Profilin-1 from Caenorhabditis elegans, an actin-binding protein, offers a binder a largely helical site with little charge. Much of it consists of short alanine, threonine and serine side chains, interspersed with methionines and tyrosines, together with a proline, a glutamine and a lysine. The chemical problem is to cover this mixed surface closely without burying polar groups that have no partner.

The binder is a nanobody, examined here as a ranked series of candidates, each made by one mutation of the running best and compared with it. All structures and outcomes come from a model that predicts protein structure, and none has been tested experimentally. Residues are numbered sequentially along each chain, without an antibody numbering scheme.

Target sequence: MSGWNAYIDTMTAAAPSIKRCAIVGAADGSVWARTEADNVFKASEEELKTFVALFNDVTQVPAKGADIEGVHYVVPRTEESLIFGKKENTGFFAVKTKSAVLIAVYEGPNEVAAQVRKAVESMQTYLNNAGY

Starting nanobody sequence: EVQLVESGGGVVQPGGSLRLSCAASGFYFSKFSMYWYRQAAGIERELIASIRRDGSGKYVDSVKGRFTISRDNSENTMYLQMNSLRAEDTGLYYCAKRLFNLPDYPETVENIDYWGQGTLVTVSS

Predicted structure:
Amino acid sequence: MSGWNAYIDTMTAAAPSIKRCAIVGAADGSVWARTEADNVFKASEEELKTFVALFNDVTQVPAKGADIEGVHYVVPRTEESLIFGKKENTGFFAVKTKSAVLIAVYEGPNEVAAQVRKAVESMQTYLNNAGY
Amino acid sequence: EVQLVESGGGVVQPGGSLRLSCAASGFYFSKFSMYWYRQAAGIERELIASIRRDGSGKYVDSVKGRFTISRDNSENTMYLQMNSLRAEDTGLYYCAKRLFNLPDYPETVENIDYWGQGTLVTVSS
């Protein structure tokens, strides 16, 4: 548990526009680590289970959108292991690794979104290379 | 966006001193180890010093005792004090950081994600 918190800490430190994030199990949405205290990532187990299942067929997600933390996002695009959601001046990036889904919720314009995507994809690559 | 901007390079005689600065923005500076690399003409960049979050520094043997790395977290700035300069210290000096500050991340050139533009140090006889 505390080992995964270091991953949350360095992601939020690397991209200050990330307001909340979590690492959850890809099979069941179980929380491995999340932002806590003043910026708690608040998603139910049922919501996370539904959310990670979106990666079973990402091509269907743009038609439906996605819900996280009780917020509905428009999903303008997906890739095989990536979902991008947008609502007003906020958004999320979520990526799937072998064992996990990383979710980062951010605020800001398009330049911020690119920074968040780079951070999330770089961590995805690191975790995959480490066997997770 | 991450920016690293070096300054303080110049021309100096052997035995002289220079102080380099690296102004950082776009990330929480106090949460990261930071690095100085240098590149002599026709040679790959080499790590010369690193500084941890707590201010503790590490150095390669060729600069130990002559160079001091430091940081001011309130100013988001890293420094390299270079004393007793030698001709072989001539080169471009780069400020660098990794995207993530994880303990098992190697400190190799290929794991550096961000570089400044470099500041030129010339030690002329």

The starting nanobody meets the target through the loops CDR1 and CDR3. In CDR1, Tyr28 forms a backbone-to-backbone hydrogen bond with target Ala13 and rests against Ala13 and Pro16, while binder Lys31 touches Ala13 and binder Phe32 covers Ala13 and Ala14. In CDR3, Phe100 lies among target Thr10, Met11, Ala14, Ala119, Ser122 and Met123. Binder Asn101, Leu102 and Tyr105 extend the interface across target Thr10, Tyr7 and Tyr126.

## Candidate 1: position 102

Mutating leucine 102 to valine in the binder's CDR3 is predicted to be damaging. Leu102 lies against target Tyr7, Thr10 and Tyr126, and with valine in its place the nanobody cannot be positioned with confidence. Valine is also hydrophobic, but it is a carbon shorter and branches nearer the backbone, so it probably falls short of the tyrosine rings. The starting design remains the running best.

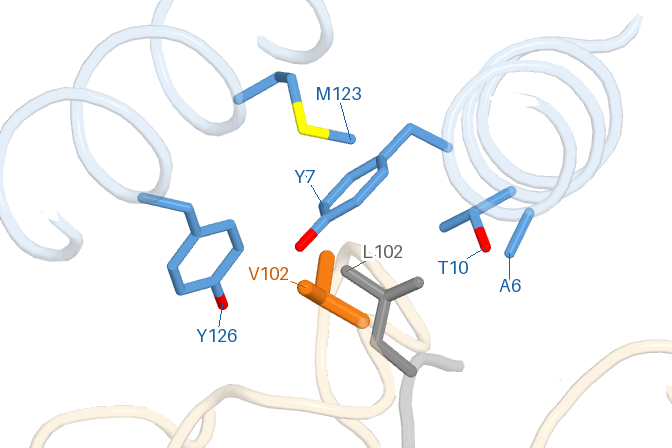
Leucine 102 to valine, with the old side chain in gray, the new one in orange and target Ala6, Tyr7, Thr10, Met123 and Tyr126 in blue. Throughout, dashed lines are the polar contacts of just the one model drawn; the text goes by what most predictions agree on, which may be fewer bonds.

## Candidate 2: position 101

The neighbouring CDR3 mutation, asparagine 101 to aspartate, is predicted to be advantageous. Both residues make a backbone hydrogen bond to target Thr10, so the contacts do not explain the gain. Aspartate keeps nearly the same shape while adding a negative charge, which may help to hold the loop in a suitable conformation. Asp101 is carried forward in the new running best.

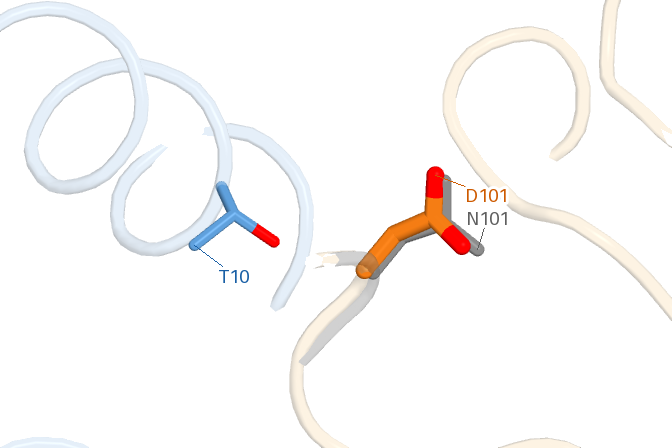
Asparagine 101 to aspartate, shown with target Thr10.

## Candidate 3: position 101

Changing the binder's aspartate 101 to leucine is predicted to be severely damaging. Asp101 makes the backbone hydrogen bond to target Thr10, whereas the leucine variant gives no reliable complex. Leucine has the same backbone groups to offer, which points to a role for the side chain. Asparagine and aspartate are both compact and polar and often stabilize turns through local hydrogen bonds, something a hydrocarbon side chain cannot do. Asp101 stays.

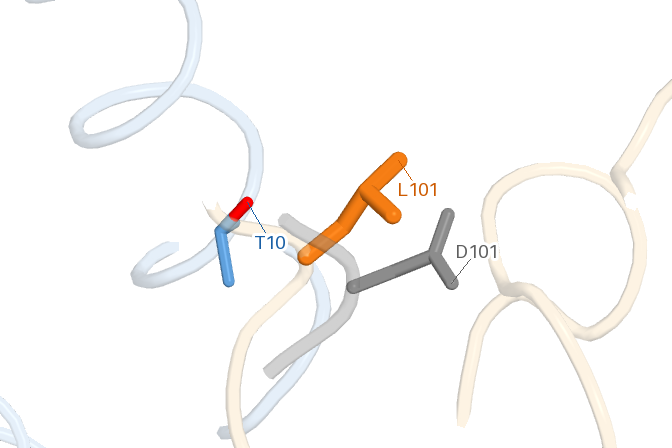
Aspartate 101 to leucine, beside target Thr10.

## Candidate 4: position 32

In the binder's CDR1, phenylalanine 32 to histidine is predicted to be highly damaging. The phenyl ring covers target Ala13 and Ala14, and after the mutation the arrangement of the two proteins becomes uncertain. Histidine is smaller and more polar, and alanine methyl groups offer its ring nitrogens no hydrogen-bonding partner, so it is plausibly a poor match for this patch. The running best keeps Phe32.

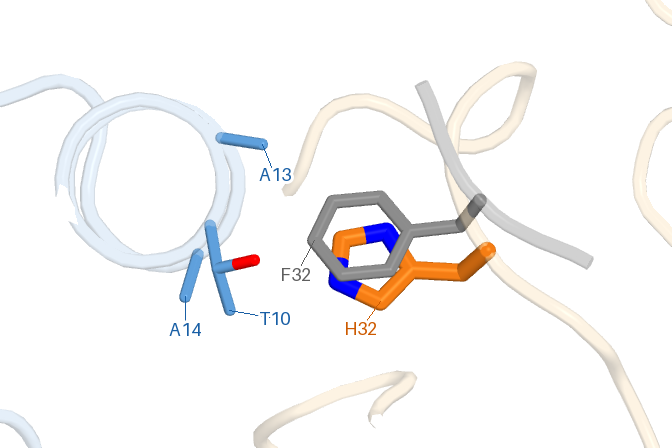
Phenylalanine 32 to histidine, with target Thr10, Ala13 and Ala14.

## Candidate 5: position 27

A strongly damaging effect is predicted for phenylalanine 27 to leucine, also in CDR1. In the running best, Phe27 sits against target Ala14, but no dependable placement emerges with leucine. Since both side chains are nonpolar, the size or flatness of the ring seems to matter. An aromatic residue here often supports the fold of CDR1 in antibody domains, so the harm may extend beyond the direct contact. Phe27 is retained.

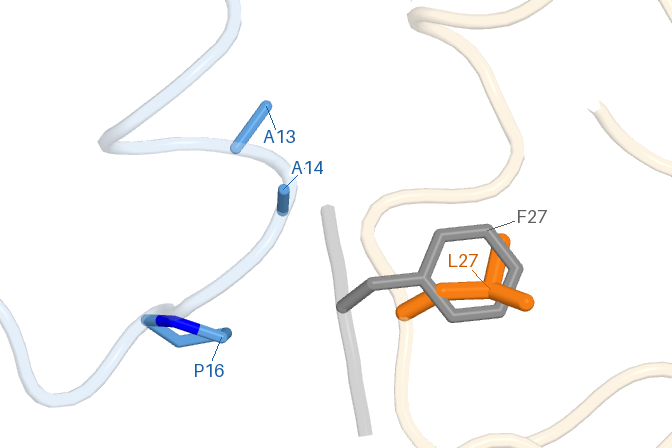
Phenylalanine 27 to leucine, with target Ala13, Ala14 and Pro16.

## Candidate 6: position 114

At the end of the binder's CDR3, tyrosine 114 to aspartate is predicted to be severely damaging. Tyr114 forms a hydrogen bond with target Lys118. A carboxylate could in principle pair with that lysine, yet the modelled complex is too uncertain to support any such contact. Aspartate is much shorter than tyrosine and lacks its ring, which may be needed to support the base of the loop. The running best is unchanged.

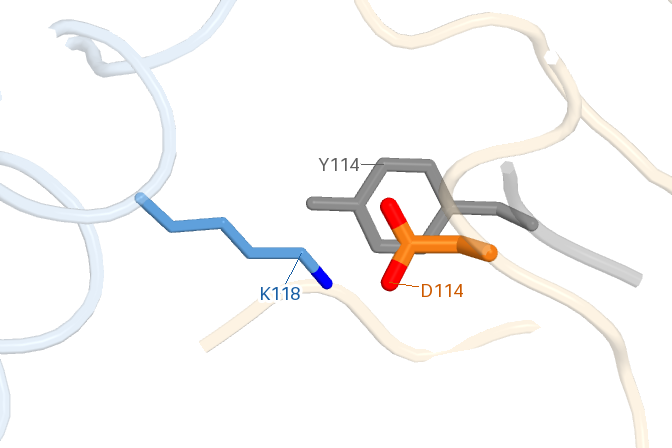
Tyrosine 114 to aspartate, shown with target Lys118.

## Candidate 7: position 114

Mutating the binder's tyrosine 114 to glutamate is likewise predicted to be highly damaging. The complex in which Tyr114 bonds to target Lys118 again gives way to an unreliable one. Glutamate reaches one methylene farther than aspartate and does not rescue the design, suggesting that a complementary charge cannot replace the shape of tyrosine. Tyr114 remains in place.

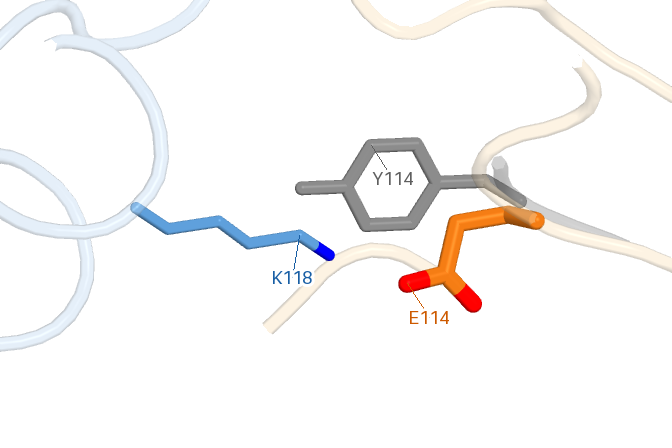
Tyrosine 114 to glutamate, shown with target Lys118.

## Candidate 8: position 105

The CDR3 mutation tyrosine 105 to isoleucine is predicted to be slightly advantageous. Old and new side chains both rest on target Tyr126, so an aliphatic group appears sufficient against that ring, although the contacts give no clear reason for the small gain.

Elsewhere, binder Tyr114 loses its hydrogen bond to target Lys118. Because the design improves regardless, loss of that bond alone is unlikely to explain the harm from acidic residues at position 114. Ile105 joins Asp101 in the running best.

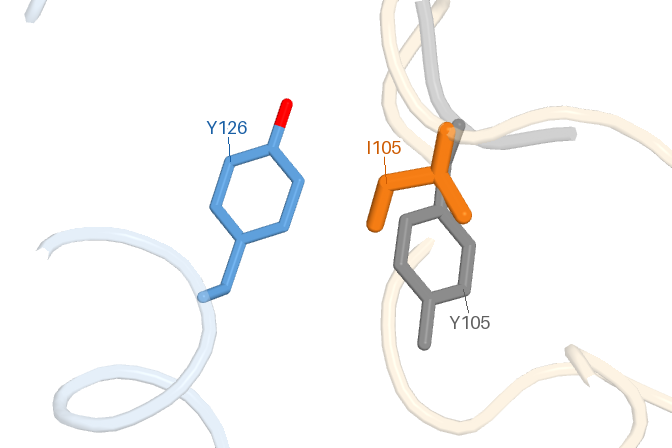
Tyrosine 105 to isoleucine, beside target Tyr126.

## Candidate 9: position 105

Shortening the binder's isoleucine 105 to valine is predicted to be tolerated, with essentially no change in standing. Valine keeps the contact with target Tyr126. Binder Leu102 gains contact with that tyrosine while leaving target Ala6, and the hydrogen bond between binder Tyr114 and target Lys118 returns, all without net benefit. Position 105 thus seems to accept nonpolar surface in several sizes. The running best retains Ile105.

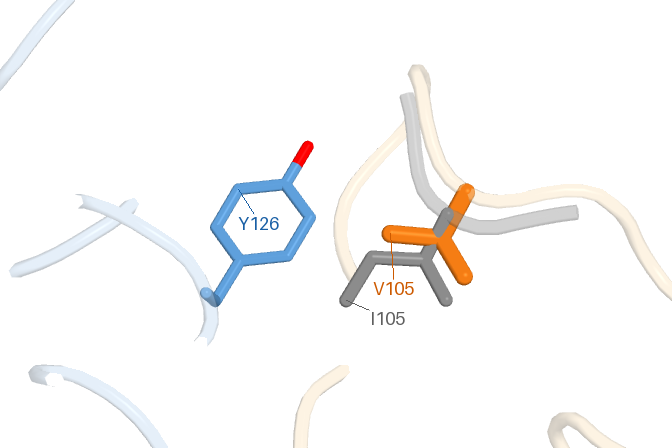
Isoleucine 105 to valine, beside target Tyr126.

## Candidate 10: position 26

In the binder's CDR1, glycine 26 to phenylalanine is predicted to be tolerated, leaving the candidate about level with the running best. Gly26 only grazes target Ala14 and Pro16, whereas Phe26 makes a backbone hydrogen bond to target Gln115. Target Lys118 also gains a salt bridge with binder Glu1 and a hydrogen bond with binder Tyr114. These additions may bring little because exposed polar groups give up favorable interactions with water in order to pair. The mutation is not carried forward.

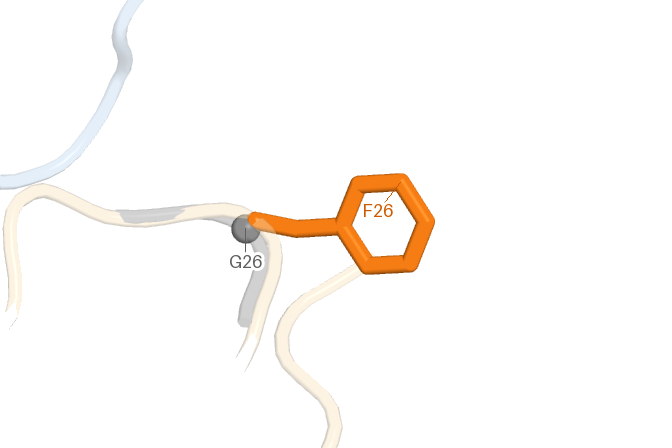
Glycine 26 to phenylalanine, with no target residue near enough to be drawn.

## Candidate 11: position 26

Changing the binder's glycine 26 to valine is predicted to be strongly damaging. The valine variant has no trustworthy position on the target, a result that the glancing contacts of glycine with target Ala14 and Pro16 do not explain. Bulk alone is an unlikely cause, since the larger phenylalanine is tolerated. Valine branches at its beta carbon and may therefore disfavor a backbone conformation that the other two residues can adopt. Gly26 stays.

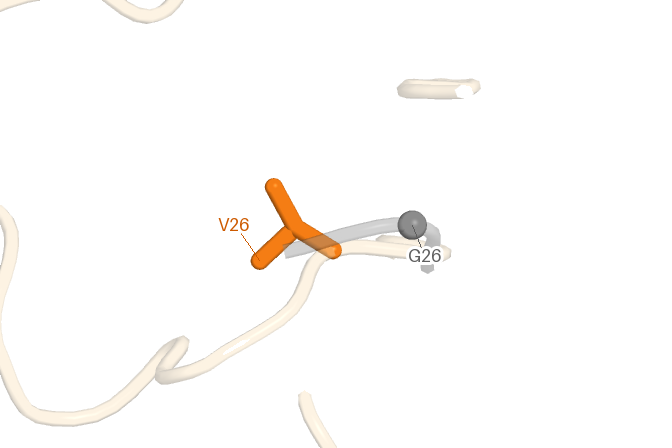
Glycine 26 to valine, with the old binder superimposed on the new pose and no target residue near enough to be drawn.

## Candidate 12: position 32

For phenylalanine 32 to tryptophan in CDR1, the predicted effect is severely damaging. Phe32 lies over target Ala13 and Ala14, and the larger indole ring leaves the complex poorly defined. Together with the histidine result, this suggests that aromatic character is insufficient and that the position favors the size and uniformly nonpolar surface of a phenyl ring. Phe32 is kept.

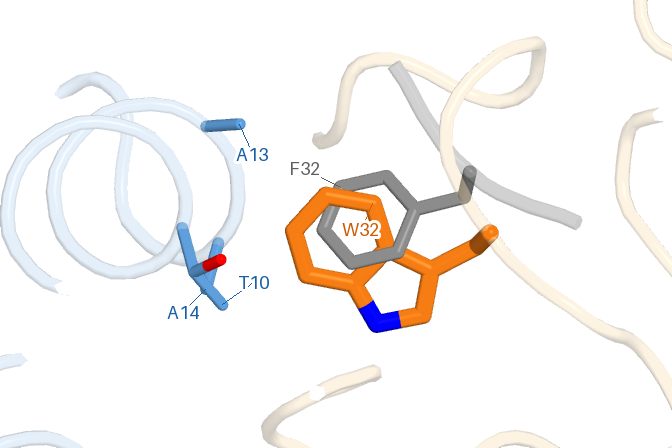
Phenylalanine 32 to tryptophan, with target Thr10, Ala13 and Ala14.

## Candidate 13: position 102

Mutating leucine 102 to phenylalanine in CDR3 is predicted to be strongly advantageous. In the running best, Leu102 touches target Ala6, Tyr7 and Thr10, all near the amino terminus. Phe102 keeps Tyr7 and exchanges the others for Met123 and Tyr126 in the target's carboxy-terminal helix. The ring thus spans both helices, and its aromatic and methionine neighbours probably suit it well.

The surrounding loop also adjusts. Binder Leu99 comes against target Lys118, and binder Asp104 against target Tyr126, while binder Asp101 loses its backbone hydrogen bond to target Thr10. The gain may therefore reflect the seating of the whole loop as well as the ring's own contacts. Phe102 enters the running best alongside Asp101 and Ile105.

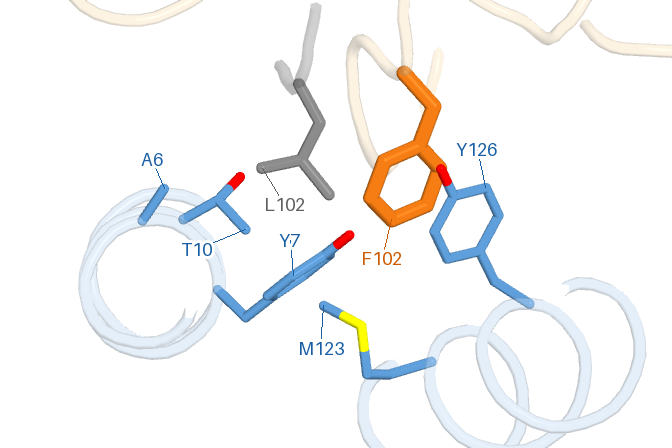
Leucine 102 to phenylalanine, with target Ala6, Tyr7, Thr10, Met123 and Tyr126.

## Candidate 14: position 102

The binder mutation phenylalanine 102 to serine is predicted to be highly damaging. Without the ring that lies against target Tyr7, Met123 and Tyr126, no convincing complex is obtained. Serine is probably too small and polar to cover this surface. That reading agrees with valine faring worse than leucine, and leucine worse than phenylalanine. The running best keeps Phe102.

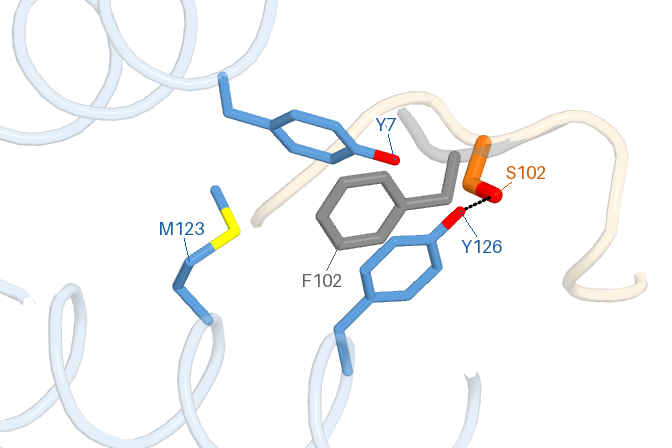
Phenylalanine 102 to serine, with target Tyr7, Met123 and Tyr126.

## Candidate 15: position 114

In CDR3, tyrosine 114 to tryptophan is predicted to be severely damaging. Tyr114 only brushes target Lys118 in the running best, yet with tryptophan the nanobody's placement becomes uncertain. So marginal a contact does not account for the result. Since aspartate, glutamate and a larger aromatic residue all fare badly, tyrosine may fit a particular space within the nanobody that helps to orient CDR3. Tyr114 is retained.

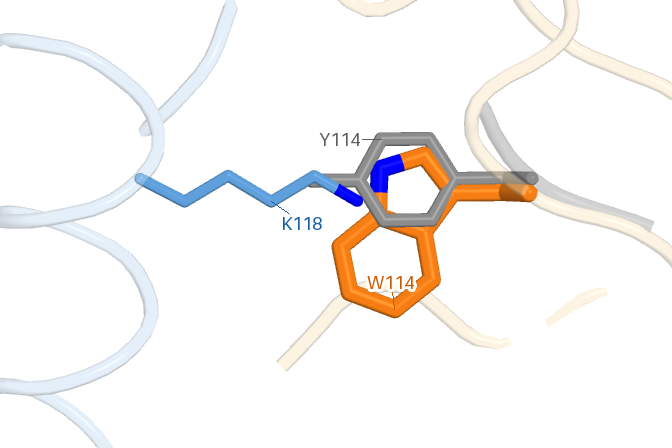
Tyrosine 114 to tryptophan, shown with target Lys118.

## The best design and what the site favors

Candidate 13 is the best design overall and is predicted to be far better than the start. It carries asparagine 101 to aspartate, leucine 102 to phenylalanine and tyrosine 105 to isoleucine, and its interface is modelled with confidence.

Final nanobody sequence: EVQLVESGGGVVQPGGSLRLSCAASGFYFSKFSMYWYRQAAGIERELIASIRRDGSGKYVDSVKGRFTISRDNSENTMYLQMNSLRAEDTGLYYCAKRLFDFPDIPETVENIDYWGQGTLVTVSS

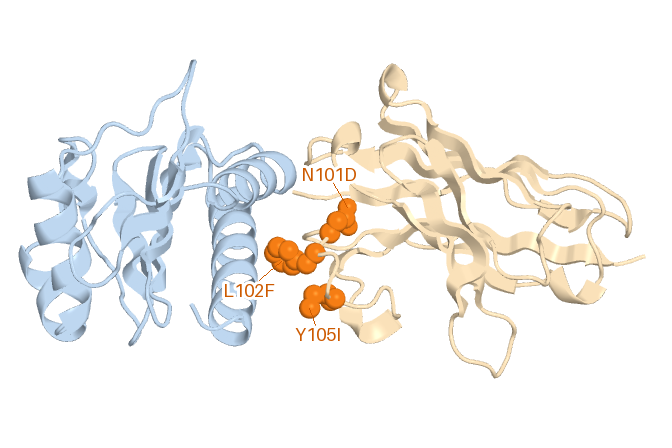
The whole final complex, with the target in pale blue, the binder in pale orange and the side chains that differ from the start as orange spheres.

The predictions favor a binder that lays nonpolar rings across both target helices. In CDR3, Phe100 reaches from target Thr10, Met11 and Ala14 to Ala119, Ser122 and Met123, although no candidate tests its replacement. Binder position 102 does best with phenylalanine against target Tyr7, Met123 and Tyr126. That last tyrosine also receives a hydrogen bond from binder Asp104 and contact from position 105, where isoleucine and valine serve about equally. Binder Leu99 rests on target Lys118.

In CDR1, the predictions favor phenylalanine at positions 27 and 32, over the patch formed by target Ala13 and Ala14. Binder Tyr28, with its backbone hydrogen bond to Ala13, and binder Lys31 complete this edge but are not varied. Other binder positions appear to matter through loop shape: 101 favors a compact polar residue, preferably aspartate, 114 favors tyrosine, and 26 accepts glycine or phenylalanine.

The predictions disfavor small side chains at 102, leucine at 27 or 101, histidine or tryptophan at 32, valine at 26, and acidic residues or tryptophan at 114. Added polar contacts with target Lys118 bring no evident benefit, and the largest predicted gain comes from an aromatic side chain fitted against the target's tyrosine and methionine surface.